The target is a STAS/SEC14 domain-containing protein from Pontibacter.

Target sequence: MTISSTPAADLVYLPDTEVLMLRWKEKPDTTSFKKEYMMAFQFVAKYPHIRYYCTDLTKSGAFERDQELWLTTYFYDTVNKLLHADVFAAVVFSEKHFNAIVHNYMLQAANAKHNFIHFNYFTLLPEALHWLRSIKKDQDMIIS

Starting minibinder sequence: MSPEQRELRRLARRFVRDYRRLKRFLDRIGDNGELTPEERAEFRSLRRRANSSEMRLKAYARRNGLDFSEFLEELQ

A model of the two together, with the target as the first chain:
């Protein structure tokens, strides 16, 4: 189910696995960046059961510093106020960003304000989606 | 130290250990192109372990209203 498709990004919902996926086709400018994340927020406000997220950065690379700052100082807090629940976020980078993956992983862990987001980092989209399916399967078994 | 703070410290130290193992692996292989099959398998295992310990740490901290940032200072 395609929610948005632009030259810069695709926002897609995968209903079978309940994954909301944001795929960047190029490095975004900050206006496009905020627009896609706010569109994702509006979708989740309509379907607040969604807990599984995937961001594909293989073609865009890492975000700019002001974009990362907007996520950490505004967007994640806004999502937390809406959901009041743990969420799982898979991020996919090209292998050229391995050291950045490790450093970002530690920065996310050290950011205790956003401990409701469980990030994991991958270099292959199928592995990221498999991880989210495995988490969902485990979550469904615990709740049942 | 309370039982909850003692458990938090244990979970944080486990995460720190798993992170350091992953970082040493990444430092060893560098940014030299694609991984070999053996390197991909090792990366996958180290990533899984670090992710699992992070998730347990964050879930415990959130459930008990605790802050683990002081235990991460060991990573500096």

All structures and effects described here are predictions from a structural model, plausible but unverified by measurement.

## Variant 1: L72M

For binding to the target, L72M is predicted to be neutral. Leucine in the binder's third helix rests against target A110, and methionine, similarly large and nonpolar, does the same. The starting design remains the reference, meaning the best design so far, on which each new variant is built.

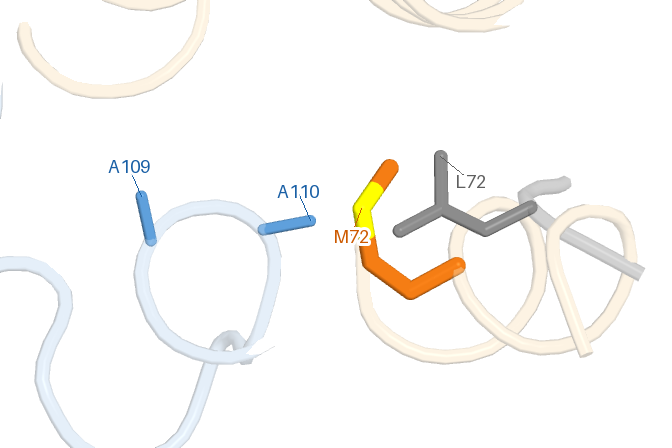
L72M near target A109 and A110, with the old side chain gray, the new one orange and target residues blue. Dashes in these pictures mark polar contacts in a single prediction; the discussion ignores those that don't recur across predictions.

## Variant 2: L75K

Bearing L75K, the binder is predicted to bind less strongly. L75, in helix 3, has no lasting contact with the target, and the lysine variant cannot be placed reliably, so contacts do not explain the loss. A charge may be unwelcome near the target's nonpolar M106. Leucine stays.

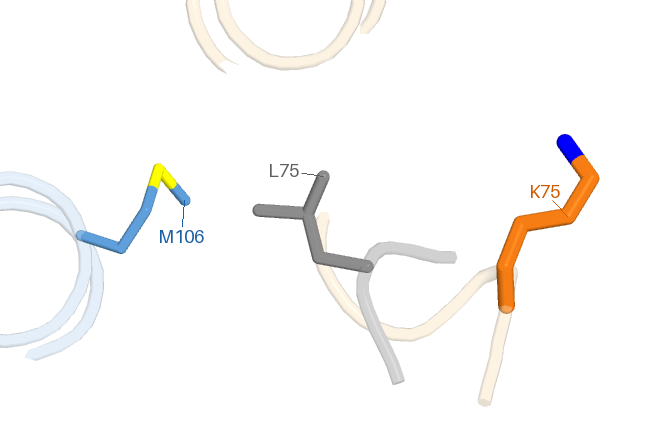
L75K overlaid on the reference pose, near target M106.

## Variant 3: R47K/R62Q/D67K

With R47K/R62Q/D67K, modelled binding drops. In helix 2 of the reference, R47 lies against target F122 and forms a salt bridge with E127, while binder R62 pairs with target D86, hydrogen-bonds to N115 and touches F116. The binder's loop residue D67 only grazes target A112.

The variant has no dependable bound arrangement and is dropped. Lysine lacks arginine's flat, multiply hydrogen-bonding tip and glutamine lacks its charge, so both salt bridges may suffer, though no single substitution can be blamed.

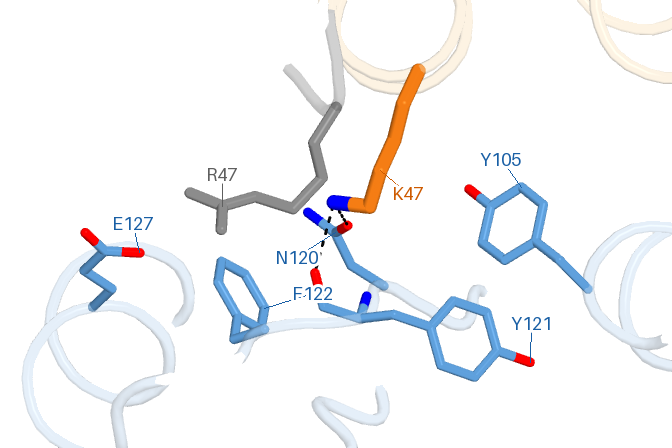
R47K among target N120, Y121, F122 and E127.

## Variant 4: N51H/R62K

Relative to the reference, N51H/R62K gives a poorer predicted binder. N51, in helix 2, hydrogen-bonds to the target's F119 backbone and W131, and sits against N120. Histidine may not reproduce that geometry, and lysine at binder position 62 may hold target D86 and N115 less well than arginine. The variant's placement is too uncertain to tell, and neither substitution is kept.

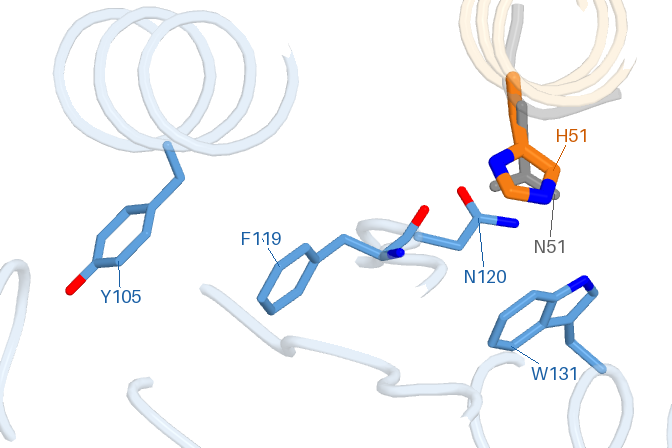
N51H beside target F119, N120 and W131.

## Variant 5: D31M/R40F

D31M/R40F is computed to be detrimental to binding. The binder's loop residue D31 only brushes target K96 and N99, but R40 in helix 2 forms a salt bridge with target E95. Phenylalanine cannot supply that charge, which is a plausible cause, although the substitutions are not separated and no trustworthy complex emerges. The reference stands.

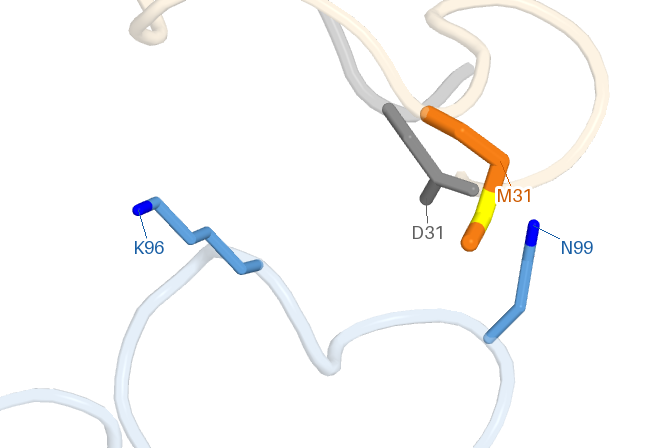
D31M overlaid on the reference pose, near target K96 and N99.

## Variant 6: I29V

Carrying I29V, the binder is expected to bind with about the same strength. Neither residue makes a persistent target contact from this helix 1 position, so trimming one carbon from a branched, nonpolar side chain apparently matters little. Isoleucine is retained.

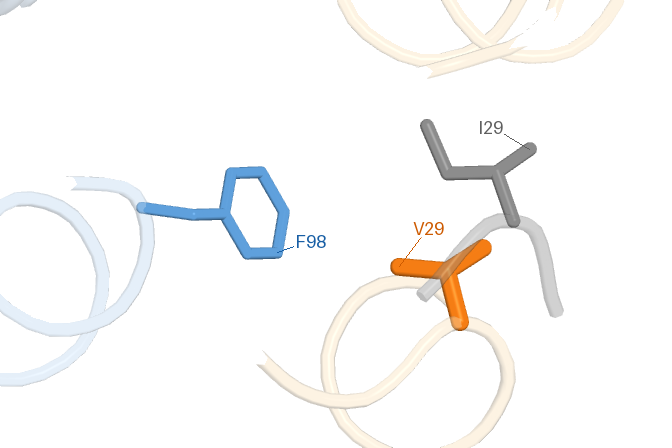
I29V near target F98.

## Variant 7: R62W

On trying R62W, binding falls in the model. This substitution isolates the helix 2 arginine that engages target D86, N115 and F116. Tryptophan offers a flat surface but no positive charge, and the variant finds no convincing pose. Together with the variants containing glutamine and lysine here, this suggests that arginine's charge and shape both matter. R62 stays.

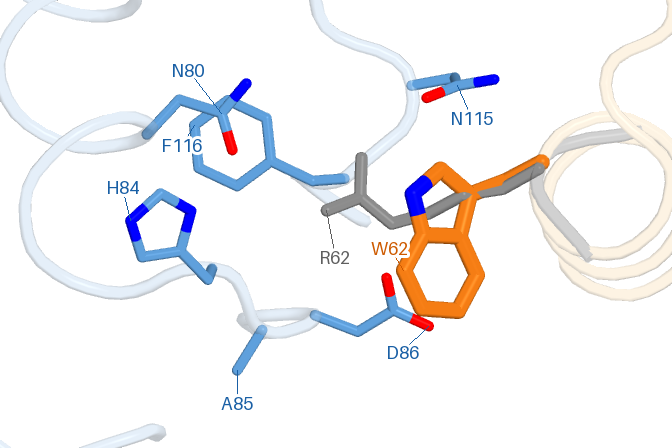
R62W overlaid on the reference pose, beside target D86, N115 and F116.

## Variant 8: E34R/L72T

Compared with the reference, E34R/L72T makes a better predicted binder. Binder loop position 34 skims target E95 both before and after. In helix 3, threonine gives up leucine's steady contact with target A110, while elsewhere binder D31 settles against target N99.

Replacing a negative charge with a positive one near E95 could help even without close contact, but the two contributions cannot be separated. Both substitutions enter the reference.

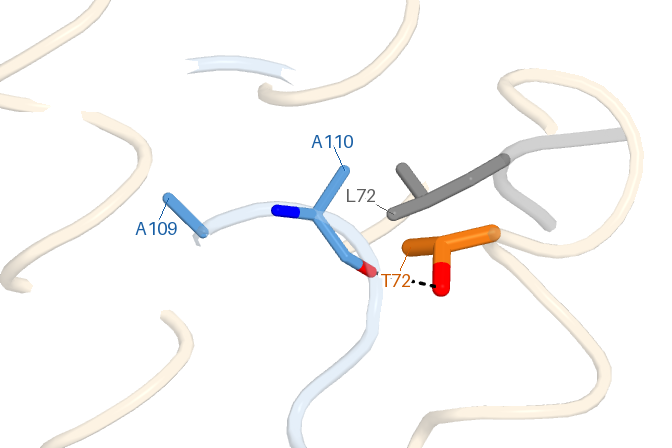
L72T near target A109 and A110.

## Variant 9: N51F

For target binding, N51F is predicted to be detrimental. The ring keeps asparagine's contacts with target N120 and W131 and spreads over F88, H118, F119 and I135, but it cannot hydrogen-bond to the F119 backbone. Binder D31 and R44 also lose their packing against target N99 and E127, respectively. The added nonpolar contact seems not to repay these losses in this background, and N51 remains.

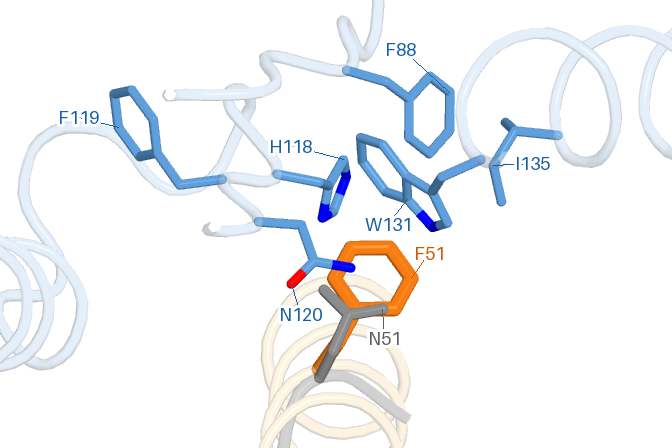
N51F among target F88, H118, F119, N120, W131 and I135.

## Variant 10: A50S

Bearing A50S, the binder is predicted to bind more strongly. Neither alanine nor serine at this helix 2 position touches the target consistently, so the contacts leave the gain unexplained. S50 is carried forward.

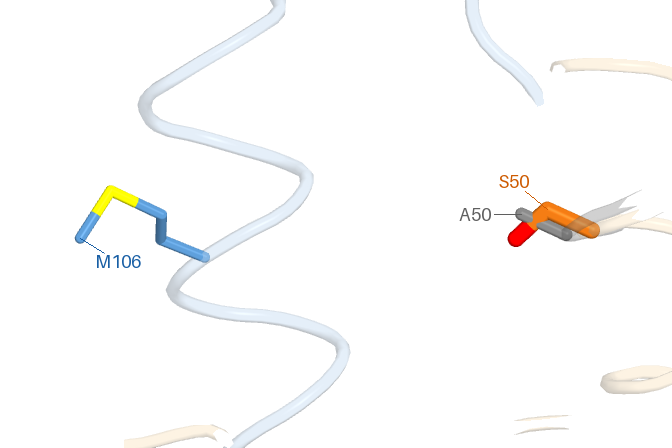
A50S near target M106.

## Variant 11: L26A

With L26A, modelled binding rises. Leucine in helix 1 lies against target F98 and V102, whereas alanine meets H103. Binder K23 now also touches target H103, binder D27 hydrogen-bonds to it, and binder F43 reaches target F93. A smaller side chain may let helix 1 settle more comfortably, so that its neighbours gain more than leucine provided. A26 joins the reference.

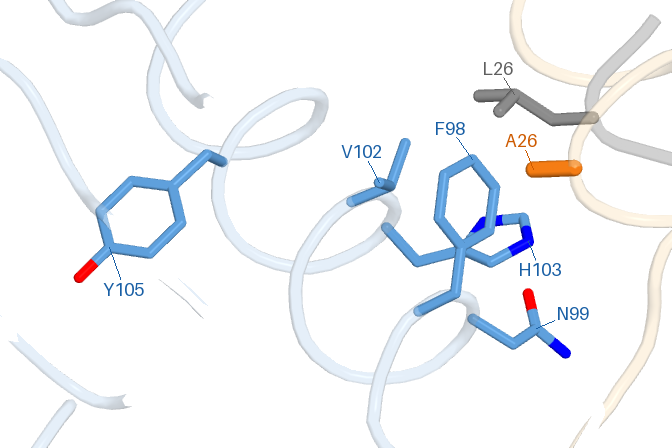
L26A beside target F98, N99, V102 and H103.

## Variant 12: N51F

Relative to the updated reference, N51F gives a roughly equivalent predicted binder. It again trades the hydrogen bond to the target's F119 backbone for ring contacts, here with H118, F119, N120 and W131. Binder Y19 and K23 gain target L107 and the binder's A26 backbone bonds to target N99, but contacts such as binder F43 with target Y121 disappear.

The substitution is not kept. Still, its earlier penalty has vanished after A50S and L26A, showing that an effect can depend on the surrounding sequence.

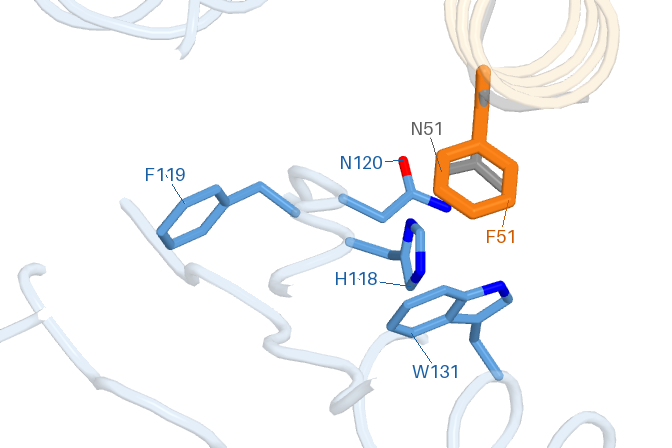
N51F against target H118, F119, N120 and W131.

## Variant 13: L35H/E54W

L35H/E54W is computed to be severely detrimental to binding. The binder's loop residue L35 touches target E95 and F98 and hydrogen-bonds to E95 through its backbone; histidine keeps only the F98 contact. In helix 2, E54 touches target A109, while tryptophan also reaches Y105 and Q108 and bonds to the F119 backbone.

The whole binder shifts, and its F15 leaves target A109 and A110 for Y105. The bulky indole may displace it, the weakened loop may let it slide, or both. Neither substitution is kept.

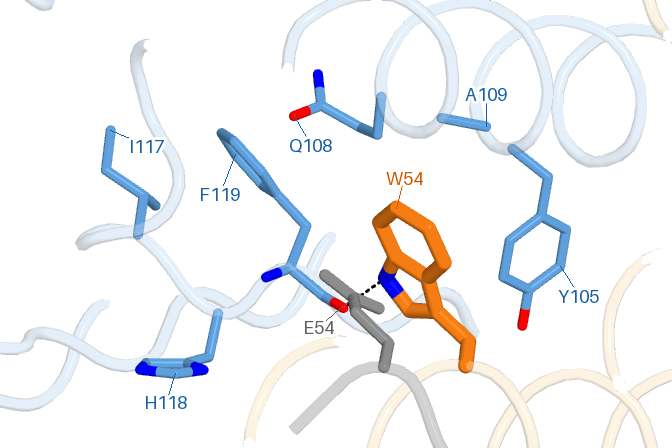
E54W among target Y105, Q108, A109 and F119.

## Variant 14: N51F/E54H/M55F

Carrying N51F/E54H/M55F, the binder is expected to bind more strongly. All three lie in helix 2. F51 again forfeits the backbone hydrogen bond and covers target F88, H118, F119, N120 and W131. Binder H54 only skirts target A109 and A110, where glutamate rested on A109. Binder F55 keeps methionine's contacts with target F88 and H118 but not I135. New hydrogen bonds link binder K58 to target H118 and the binder's A26 backbone to target N99.

Since N51F alone is neutral on this same reference, the gain appears to need at least one of its companions, perhaps because neighbouring rings fit the target's strands better together. All three are adopted.

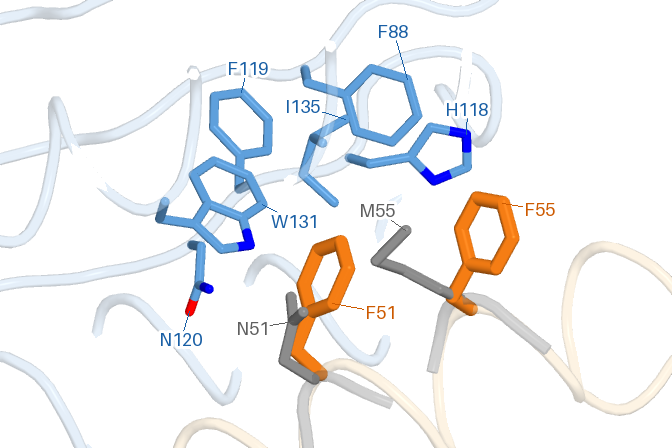
N51F and M55F beside target F88, H118, F119, N120 and W131.

## Variant 15: Y19M/F25L

On trying Y19M/F25L, binding rises in the model. In helix 1, Y19 hydrogen-bonds to the target's V102 backbone and touches M106 and L107; methionine instead lies against Y105 and M106. Binder position 25 contacts target F98 with either side chain.

Nearby, binder F15 moves from target A110 to A109, binder L22 from target M106 to Y105, and binder K23 from target H103 to M106. Slimmer nonpolar residues may mesh better with the target helix, though neither is tested alone. Both pass into the reference.

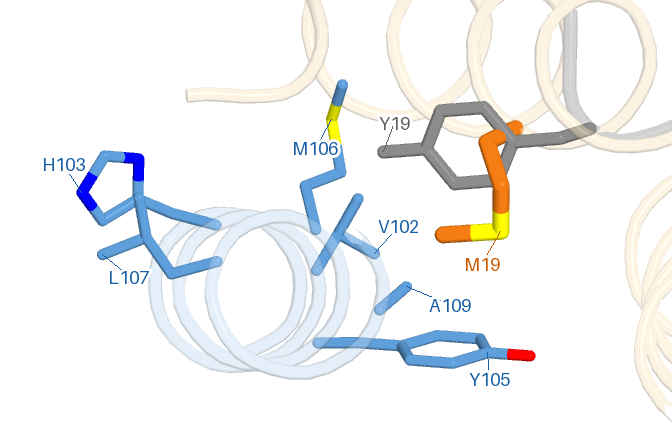
Y19M near target V102, Y105, M106 and L107.

## Variant 16: L35F

Against the reference, L35F makes an essentially equivalent predicted binder. Phenylalanine preserves the loop's backbone hydrogen bond to target E95 and its contacts with E95 and F98, and adds T123. Binder K23 also gains target V102. The site seems to tolerate a larger nonpolar residue without rewarding it, so leucine stays.

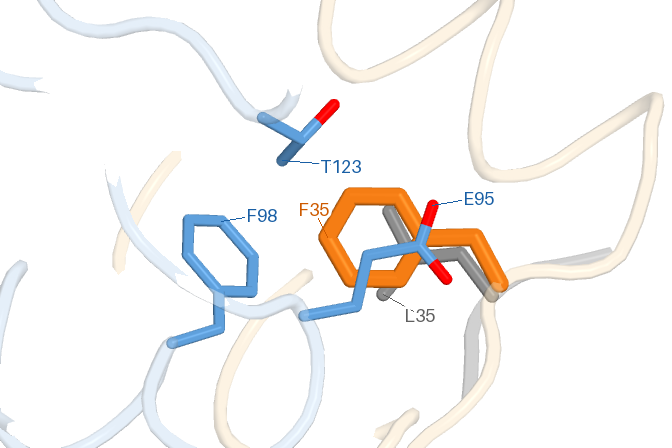
L35F beside target E95, F98 and T123.

## Variant 17: R63E

For binding, R63E is predicted to be neutral. Neither side chain at this helix 2 position holds a target contact, which may be why reversing the charge is tolerated. Some contacts elsewhere lapse without evident cost, including the hydrogen bond from binder R62 to the target's N115 backbone. The reference keeps R63.

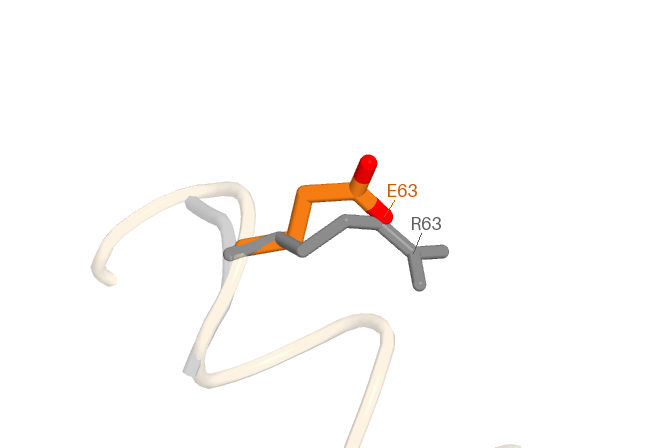
R63E, with no target residue close enough to be drawn.

## Variant 18: R47Y/F68M

Bearing R47Y/F68M, the binder is predicted to bind far less strongly. R47 in helix 2 lies along target N120, Y121 and F122, bonds to the Y121 backbone and pairs with E127. Tyrosine keeps the backbone bond and adds one to N120, but loses the salt bridge and meets target F98, V102 and M106. In the binder's second loop, M68 loses the contacts that F68 makes with target A112 and N115.

The binder shifts, rearranging helix 1 contacts. Losing either anchor could contribute, and both substitutions are discarded.

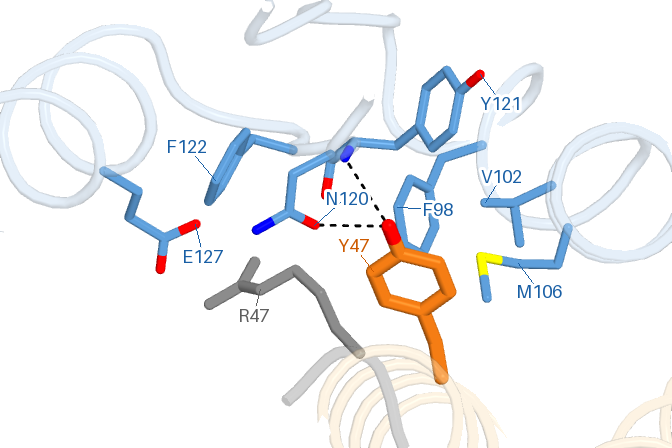
R47Y among target F98, V102, M106, N120, Y121 and E127.

## The resulting design and what the target favors

The best design is variant 15, which is predicted to bind far better than the start and has a confidently modelled interface. It carries Y19M/F25L/L26A/E34R/A50S/N51F/E54H/M55F/L72T.

Final sequence: MSPEQRELRRLARRFVRDMRRLKRLADRIGDNGRLTPEERAEFRSLRRRSFSSHFRLKAYARRNGLDFSEFTEELQ

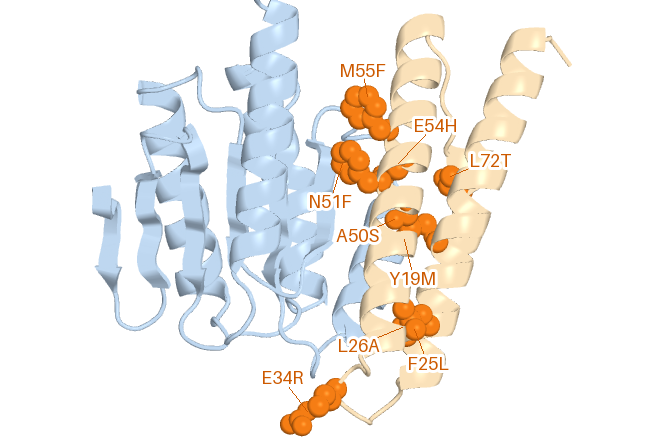
The final complex, with the target pale blue, the binder pale orange and side chains that differ from the start as orange spheres.

Along the target's helical face, from F98 to A110, the predictions favor mostly nonpolar binder side chains: F15, M19, L22, L25 and I29, with a small alanine at 26. Leucine or phenylalanine at binder position 35 covers target F98, as does binder F43. In the final complex, binder T72, L75 and Q76 meet the other end of this face around target A110, and binder F68 rests on target A112 and N115.

Against the target's strands, the predictions favor phenylalanines at binder positions 51 and 55 together with H54, although F51 alone brings no gain. Around them, positive residues carry the polar interface: binder R40 pairs with target E95, binder R44 and R47 with target E127, and binder R62 with target D86, while binder K58 hydrogen-bonds to target I117 and H118.

The predictions argue against replacing binder R62 or putting lysine at 75. From combined substitutions only, they also disfavor losing R40, R47 or F68, and pairing histidine at 35 with tryptophan at 54. Overall, they favor keeping the salt bridges and choosing nonpolar side chains that fit without displacing the binder.